Engineer: A binder for this cupin domain-containing protein from Pseudomonadota faces a surface that mixes charged and nonpolar groups. It has to cover the greasy parts without stranding polar groups away from water. Which side chains manage that?

The target sequence is: MFNFFDINSIVSQFPDEAESTIVDVYLTDEPSASSRIFRVYYPIPRHYHETCEEHLYLLTGKVAFAIEDEAPRVLTAGQLVTFERNTVHAITEILESPAIFFTVDAPRRVPTDVVYVNPDDEKIRPFVTHLEATKGQRVAAGN

The starting minibinder, 79 residues long, is: GKKSGFVPEYFGKELYLKALEVADEAQELLDEDTPESKEKLREIAEKHIAEVNEELGEDIEASDDLIEWFINQAAYSKQ

The predicted pose of the binder on its target:
């Protein structure tokens, strides 16, 4: 199987406002990797993932992005950050909206694999709302 | 009314946990590649989506995408 996606079409389907910290769309979900597009609506608290590394490419917007004990860095569109599993990360501020990422998790992201450094942060608001978006062209691979 | 196509995180997490149960209990069905097994898996997915809706007080639509997602979580959990 292979896919052609129109990322701009997917990006246009995100709502202007959300009750959750992010809204995402799954593009692909295979055992070796999953890919998503997501929009950030609120700062993301310090957290990590136990089973996957993460590749985050900022498609549009601007954020302050923090990894472990490092001072936050400003990410702008066209920049990529990657980190291995168990790496603490956060978005401490949304500097330009909309802030939208393309992401790959390897192995695939499972829904239960978000661990907050401060457990009380889970209570602030739902982390994610999953959007079923029109994904553009999807083409099954020839066999 | 509620916008179609939005799935809250707590719904997705609960549904994922049910998909793990299907993987444990119906592995032969997941391993088959027949029209009959696929239709039965679809029915199982629709049942679990309905159960999670009832348990959580939601009315999430059992779309083809959500059904496919459920079946994939069950199938991939064995890897």

Analyst: All structures and outcomes here are computed by a prediction model rather than measured, so real binding may differ. The starting design has no reliable placement on the target.

Engineer: What happens with D65→Y + N72→R, in the binder's third helix?

Analyst: This variant is predicted to bind more tightly and becomes the parent sequence. It takes up a defined position, with Y65 resting against target E132 and R72 forming a salt bridge with target D29. Removing an acid and adding a base plausibly suits these acidic neighbours, though neither mutation can be credited separately.

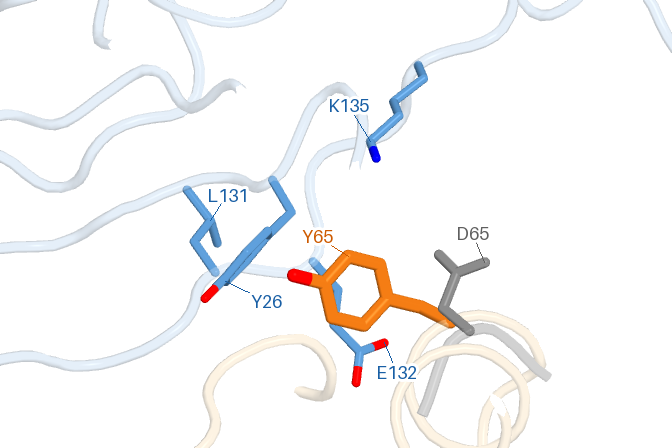
Binder D65→Y beside target L131, E132 and K135, with the old side chain gray, the new one orange and target residues blue. The close-ups each come from a single predicted structure, whose polar contacts are dashed; a bond that most other predictions lack is treated as absent in the text.

Engineer: And R72→Y + Y76→R, along the same helix?

Analyst: It ranks far worse, and the model cannot place it reliably. In the parent sequence, R72 pairs with target D29, while Y76 hydrogen bonds to target E30 and lies against P31 and R108. Exchanging ring and charge removes that salt bridge and may bring an arginine too near the target's R108.

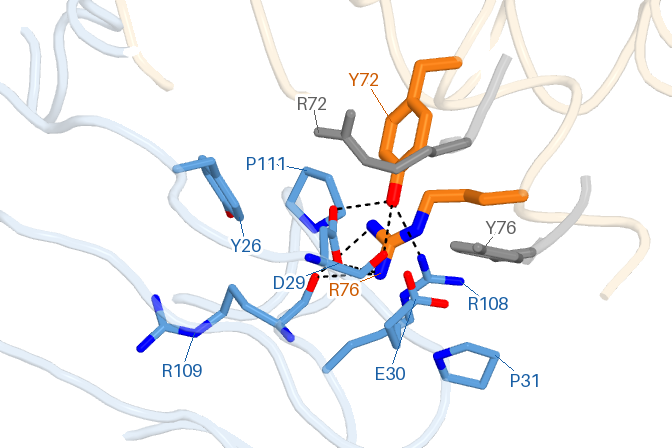
Binder R72→Y + Y76→R with target D29, E30, P31 and R108.

Engineer: How does K13→Y + Q79→R fare?

Analyst: The calculation strongly disfavors it and finds no dependable arrangement. Beforehand, K13 in the binder's first helix only grazes target T112 and E122, and the terminal Q79 leans on target P31. Such modest contacts do not explain so large a drop.

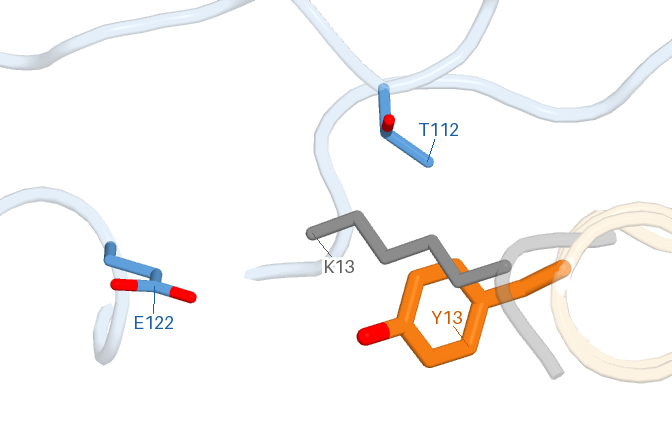
Binder K13→Y near target T112 and E122.

Engineer: What about F6→M + Q73→N?

Analyst: The modelled interaction gets stronger, and both mutations carry forward. On the binder's strand, M6 keeps phenylalanine's contacts with target T129 and L131 but trades P15 for V23. In the third helix, the shorter N73 retains the hydrogen bond to target R108 and adds packing against P111. Either change could be responsible, and the gain comes despite binder R72 now lying near the similarly charged target R108.

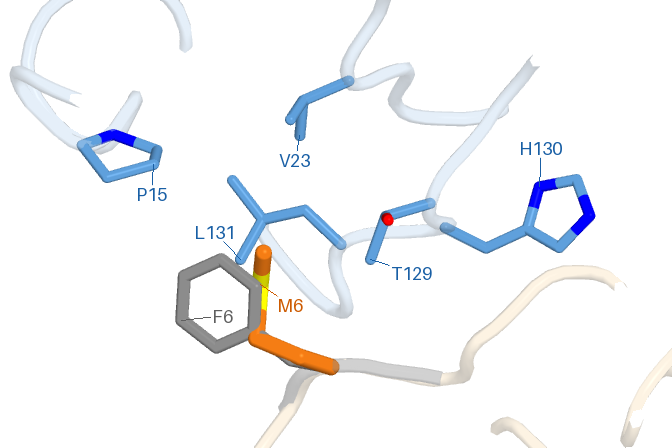
Binder F6→M among target P15, V23, T129 and L131.

Engineer: What does Y16→L do in the first helix?

Analyst: It scores below the parent sequence. Tyrosine spans target V110, P111 and T112, whereas leucine reaches only T112, suggesting that this loop needs a broad ring to cover it. Binder E9 also loses its backbone hydrogen bond and packing with target V128, while picking up contact with P126.

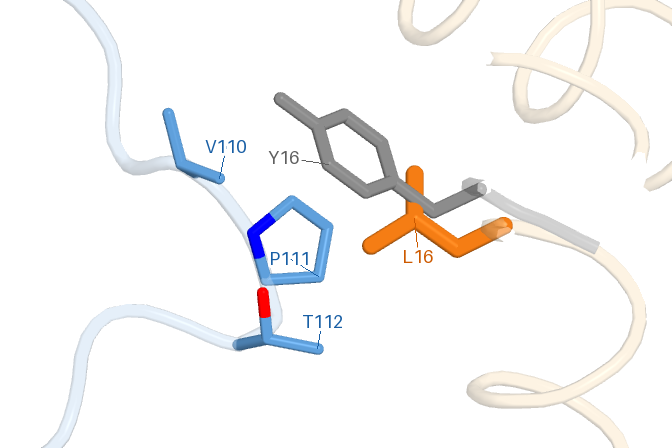
Binder Y16→L against target V110, P111 and T112.

Engineer: And E9→L, earlier in that helix?

Analyst: The variant is predicted to bind more weakly. Leucine preserves the packing on target F127 and V128 and the backbone bond to V128. Its hydrocarbon side chain cannot reproduce glutamate's hydrogen bond to the F127 backbone, so a polar tip may suit this spot better.

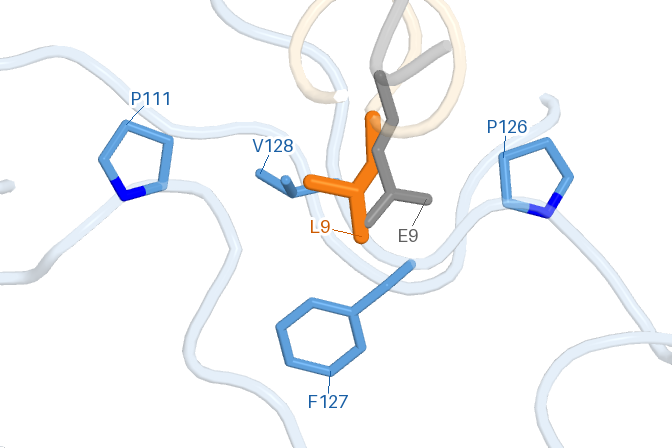
Binder E9→L beside target P126, F127 and V128.

Engineer: What comes of G5→N + E9→L + R72→N?

Analyst: That combination ranks far worse, with no trustworthy placement. It removes the side chains that bond to the target's F127 backbone and pair with D29. It also replaces a loop glycine whose backbone bonds to target E132, possibly restricting the loop's shape. How the damage divides among these is unclear.

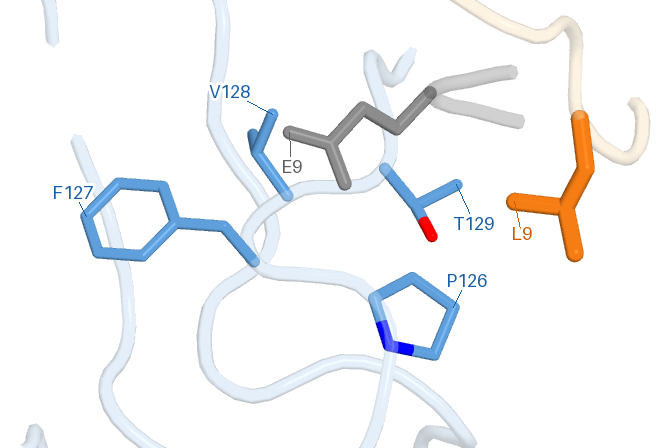
Binder E9→L near target F127, V128 and T129, with the variant overlaid on the earlier design's pose.

Engineer: Suppose the charge is reversed with K13→E?

Analyst: The ranking is essentially unchanged, and the parent sequence stays. By this stage K13 makes a salt bridge with target E122 and touches T112, while glutamate keeps only the T112 contact. The bridge seems to contribute little, as often happens when water competes for surface charges.

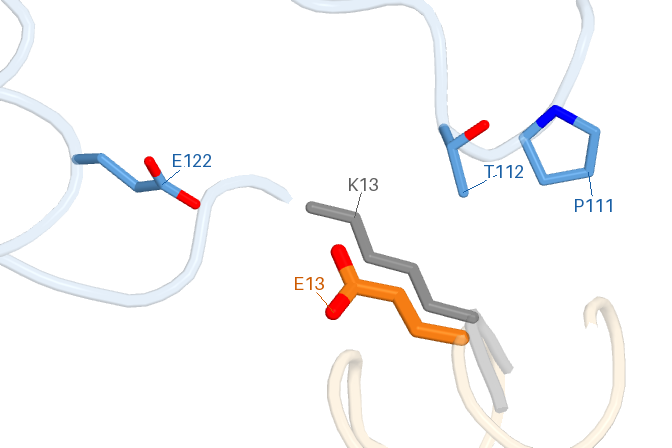
Binder K13→E with target P111, T112 and E122.

Engineer: How about Y16→N + Y65→V + Q79→Y?

Analyst: The modelled interaction gets much weaker. N16 holds on to target T112 but loses V110 and P111, and binder M6 loses target L131. V65 and Y79 still meet target E132 and P31, respectively. The uncovered loop echoes the leucine result at binder position 16, although the other mutations may share the cost.

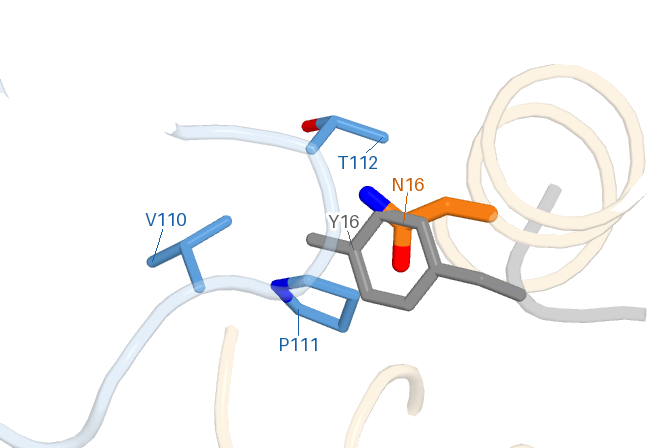
Binder Y16→N beside target V110, P111 and T112.

Engineer: What does Q79→E do alone?

Analyst: It scores about level with the parent sequence and is not kept. Glutamine rests on target P31 and glutamate merely brushes it, so close packing there appears dispensable.

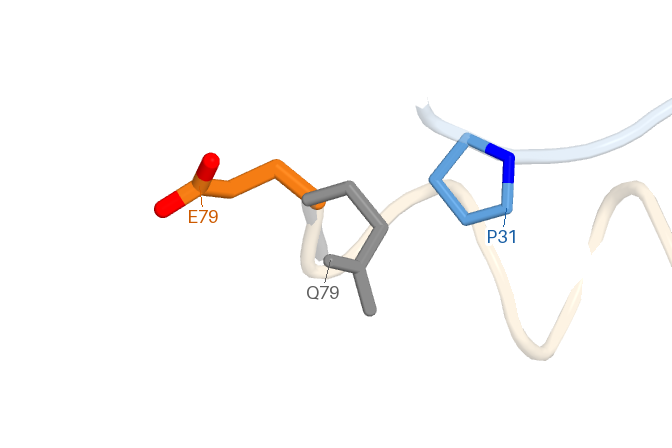
Binder Q79→E near target P31.

Engineer: And a ring at that position, Q79→F?

Analyst: The calculation shows no real preference, so glutamine stays. Phenylalanine maintains the contact with target P31, and binder E9 gains one with target P126. A chain end is often mobile, which may be why a larger nonpolar surface earns nothing here.

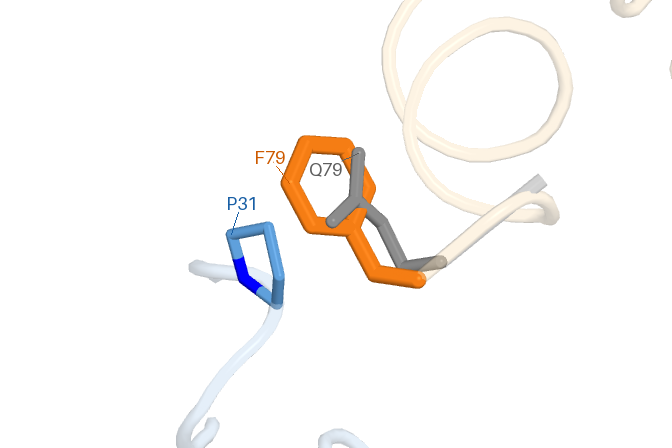
Binder Q79→F near target P31.

Engineer: Where does V7→A + Y65→Q land?

Analyst: Far below the parent sequence. Yet A7 keeps valine's backbone hydrogen bond with target H130, and Q65 still touches target E132, so the contacts leave the result unexplained. Alanine favors strands less than valine does, and glutamine lacks tyrosine's flat face, but either cause is conjecture.

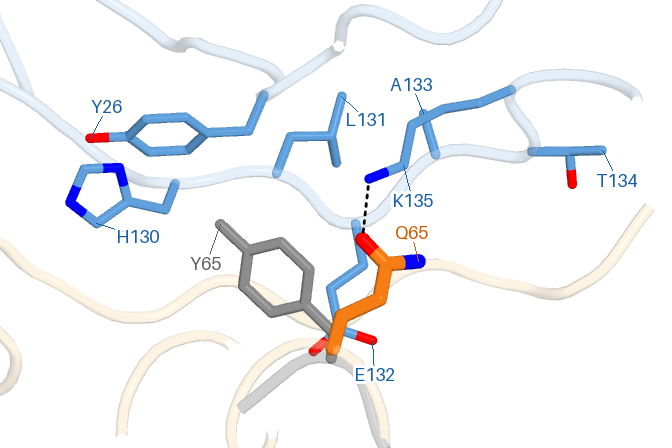
Binder Y65→Q among target L131, E132 and K135.

Engineer: What is the effect of K13→A + S63→D?

Analyst: It is heavily disfavored by the calculation, and no convincing complex emerges. Alanine cannot pair with target E122, but K13→E gives up that bridge without penalty. Suspicion therefore falls on binder loop residue S63, which hydrogen bonds to target E132 in the parent sequence. An aspartate could repel that glutamate, though this mutation is not tested alone.

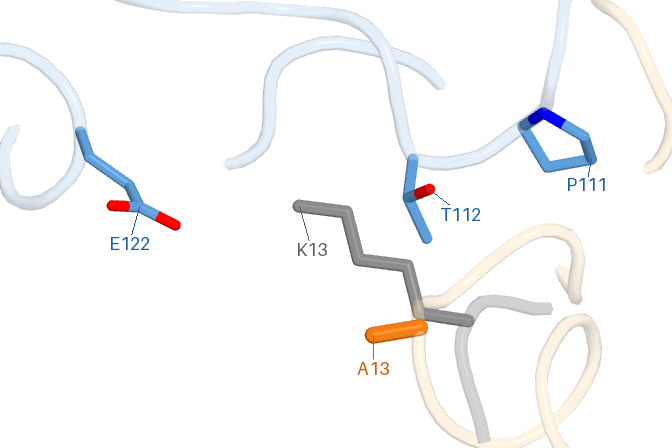
Binder K13→A near target P111, T112 and E122, with the variant overlaid on the earlier design's pose.

Engineer: And M6→K + E9→M?

Analyst: Predicted binding is weaker. K6 retains target T129 but loses V23 and L131, nonpolar neighbours that probably suit a charged residue poorly. M9 keeps its packing and backbone bond with target V128 but loses both kinds of contact with F127. Either loss could matter.

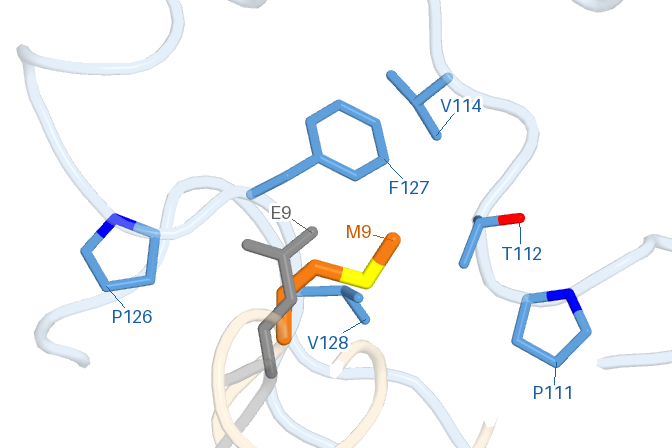
Binder E9→M beside target P126, F127 and V128.

Engineer: What happens with M6→F + E9→Q + L17→R?

Analyst: This variant ranks better and becomes the parent sequence. The restored F6 touches target P15 in place of V23, keeping T129 and L131. Q9 preserves the packing on target F127 and V128 and the V128 backbone bond, while binder position 17 has no steady contact before or after. Elsewhere, binder Y10 gains target P126, and binder Y76 bonds to the backbone of target D29.

No single mutation can take the credit. Since Q9 also lacks glutamate's hydrogen bond to target F127, that bond is evidently not essential in this setting.

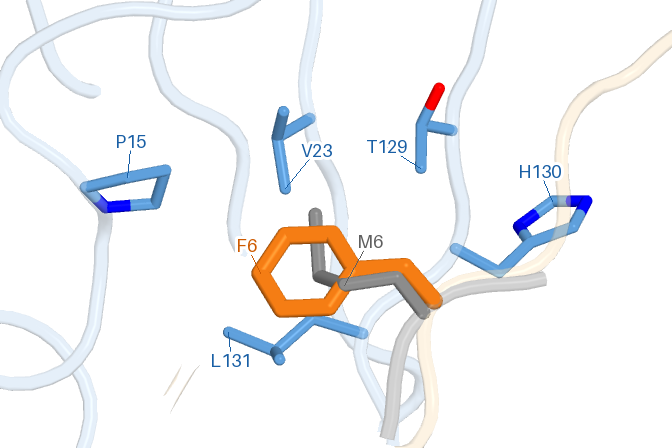
Binder M6→F among target P15, V23, T129 and L131.

Engineer: How does G12→L, in the first helix, turn out?

Analyst: It is favored by the calculation and is kept. Glycine has no steady contact, whereas leucine reaches target T129, and the binder shifts. Binder G5 gains a backbone bond with target L131, F6 moves from target T129 and L131 onto V23 and V128, and binder V7 loses its backbone bond with target H130. Leucine may both fill space and steady the helix, though the benefit could also lie in the rearrangement.

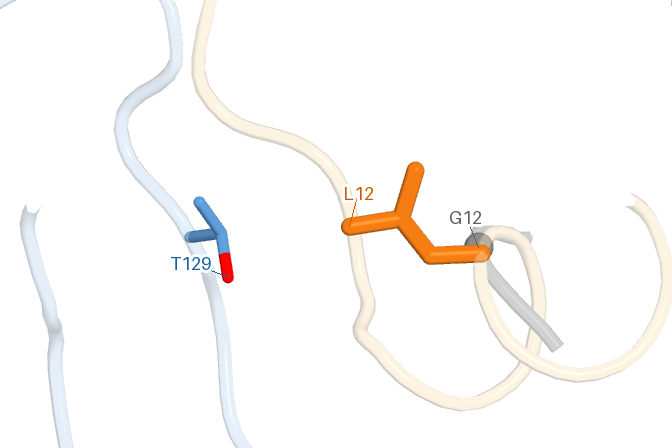
Binder G12→L next to target T129.

Engineer: Which design is best overall?

Analyst: That last variant, which ranks far better than the start and has a confidently predicted interface. It carries E9→Q + G12→L + L17→R + D65→Y + N72→R + Q73→N, with position 6 back at phenylalanine.

Its sequence is: GKKSGFVPQYFLKELYRKALEVADEAQELLDEDTPESKEKLREIAEKHIAEVNEELGEDIEASDYLIEWFIRNAAYSKQ

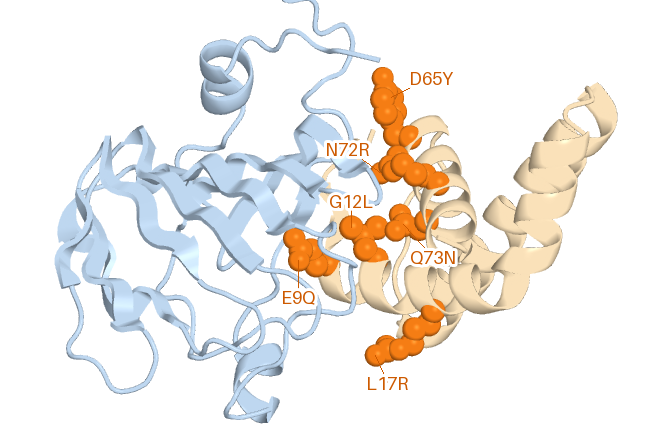
The whole final complex, with the target pale blue, the binder pale orange and side chains that differ from the start as orange spheres.

Engineer: So what does this target want from a binder?

Analyst: The predictions favor backbone pairing along the target's F127 to L131 stretch, supported by side-chain packing. In the final model, binder G5, V7 and Q9 bond to the backbones of target L131, T129 and F127, respectively. Binder position 6 suits a nonpolar phenylalanine or methionine, and position 12 a leucine. Position 9 seems to prefer a polar side chain, with Q9 ending up hydrogen bonded to target D24 and T129. Binder Y16 supplies a broad ring over target V110 to T112.

On the binder's third helix, the favored set is Y65 against target E132 and K135, a positive R72 opposite target D29, and the N73 amide at target R108. Binder Y76 combines packing with hydrogen bonds around target D29 to P31, while binder L66 and W69 cover target L131.

The calculation disfavors shrinking binder Y16 or putting leucine at position 9. Evidence from combined mutations also argues against losing R72, trimming V7 and Y65, or placing lysine at 6, aspartate at 63 or arginine at 76. Single mutations at binder positions 13 and 79 make little difference, so a visible contact, even a salt bridge, need not add to predicted affinity.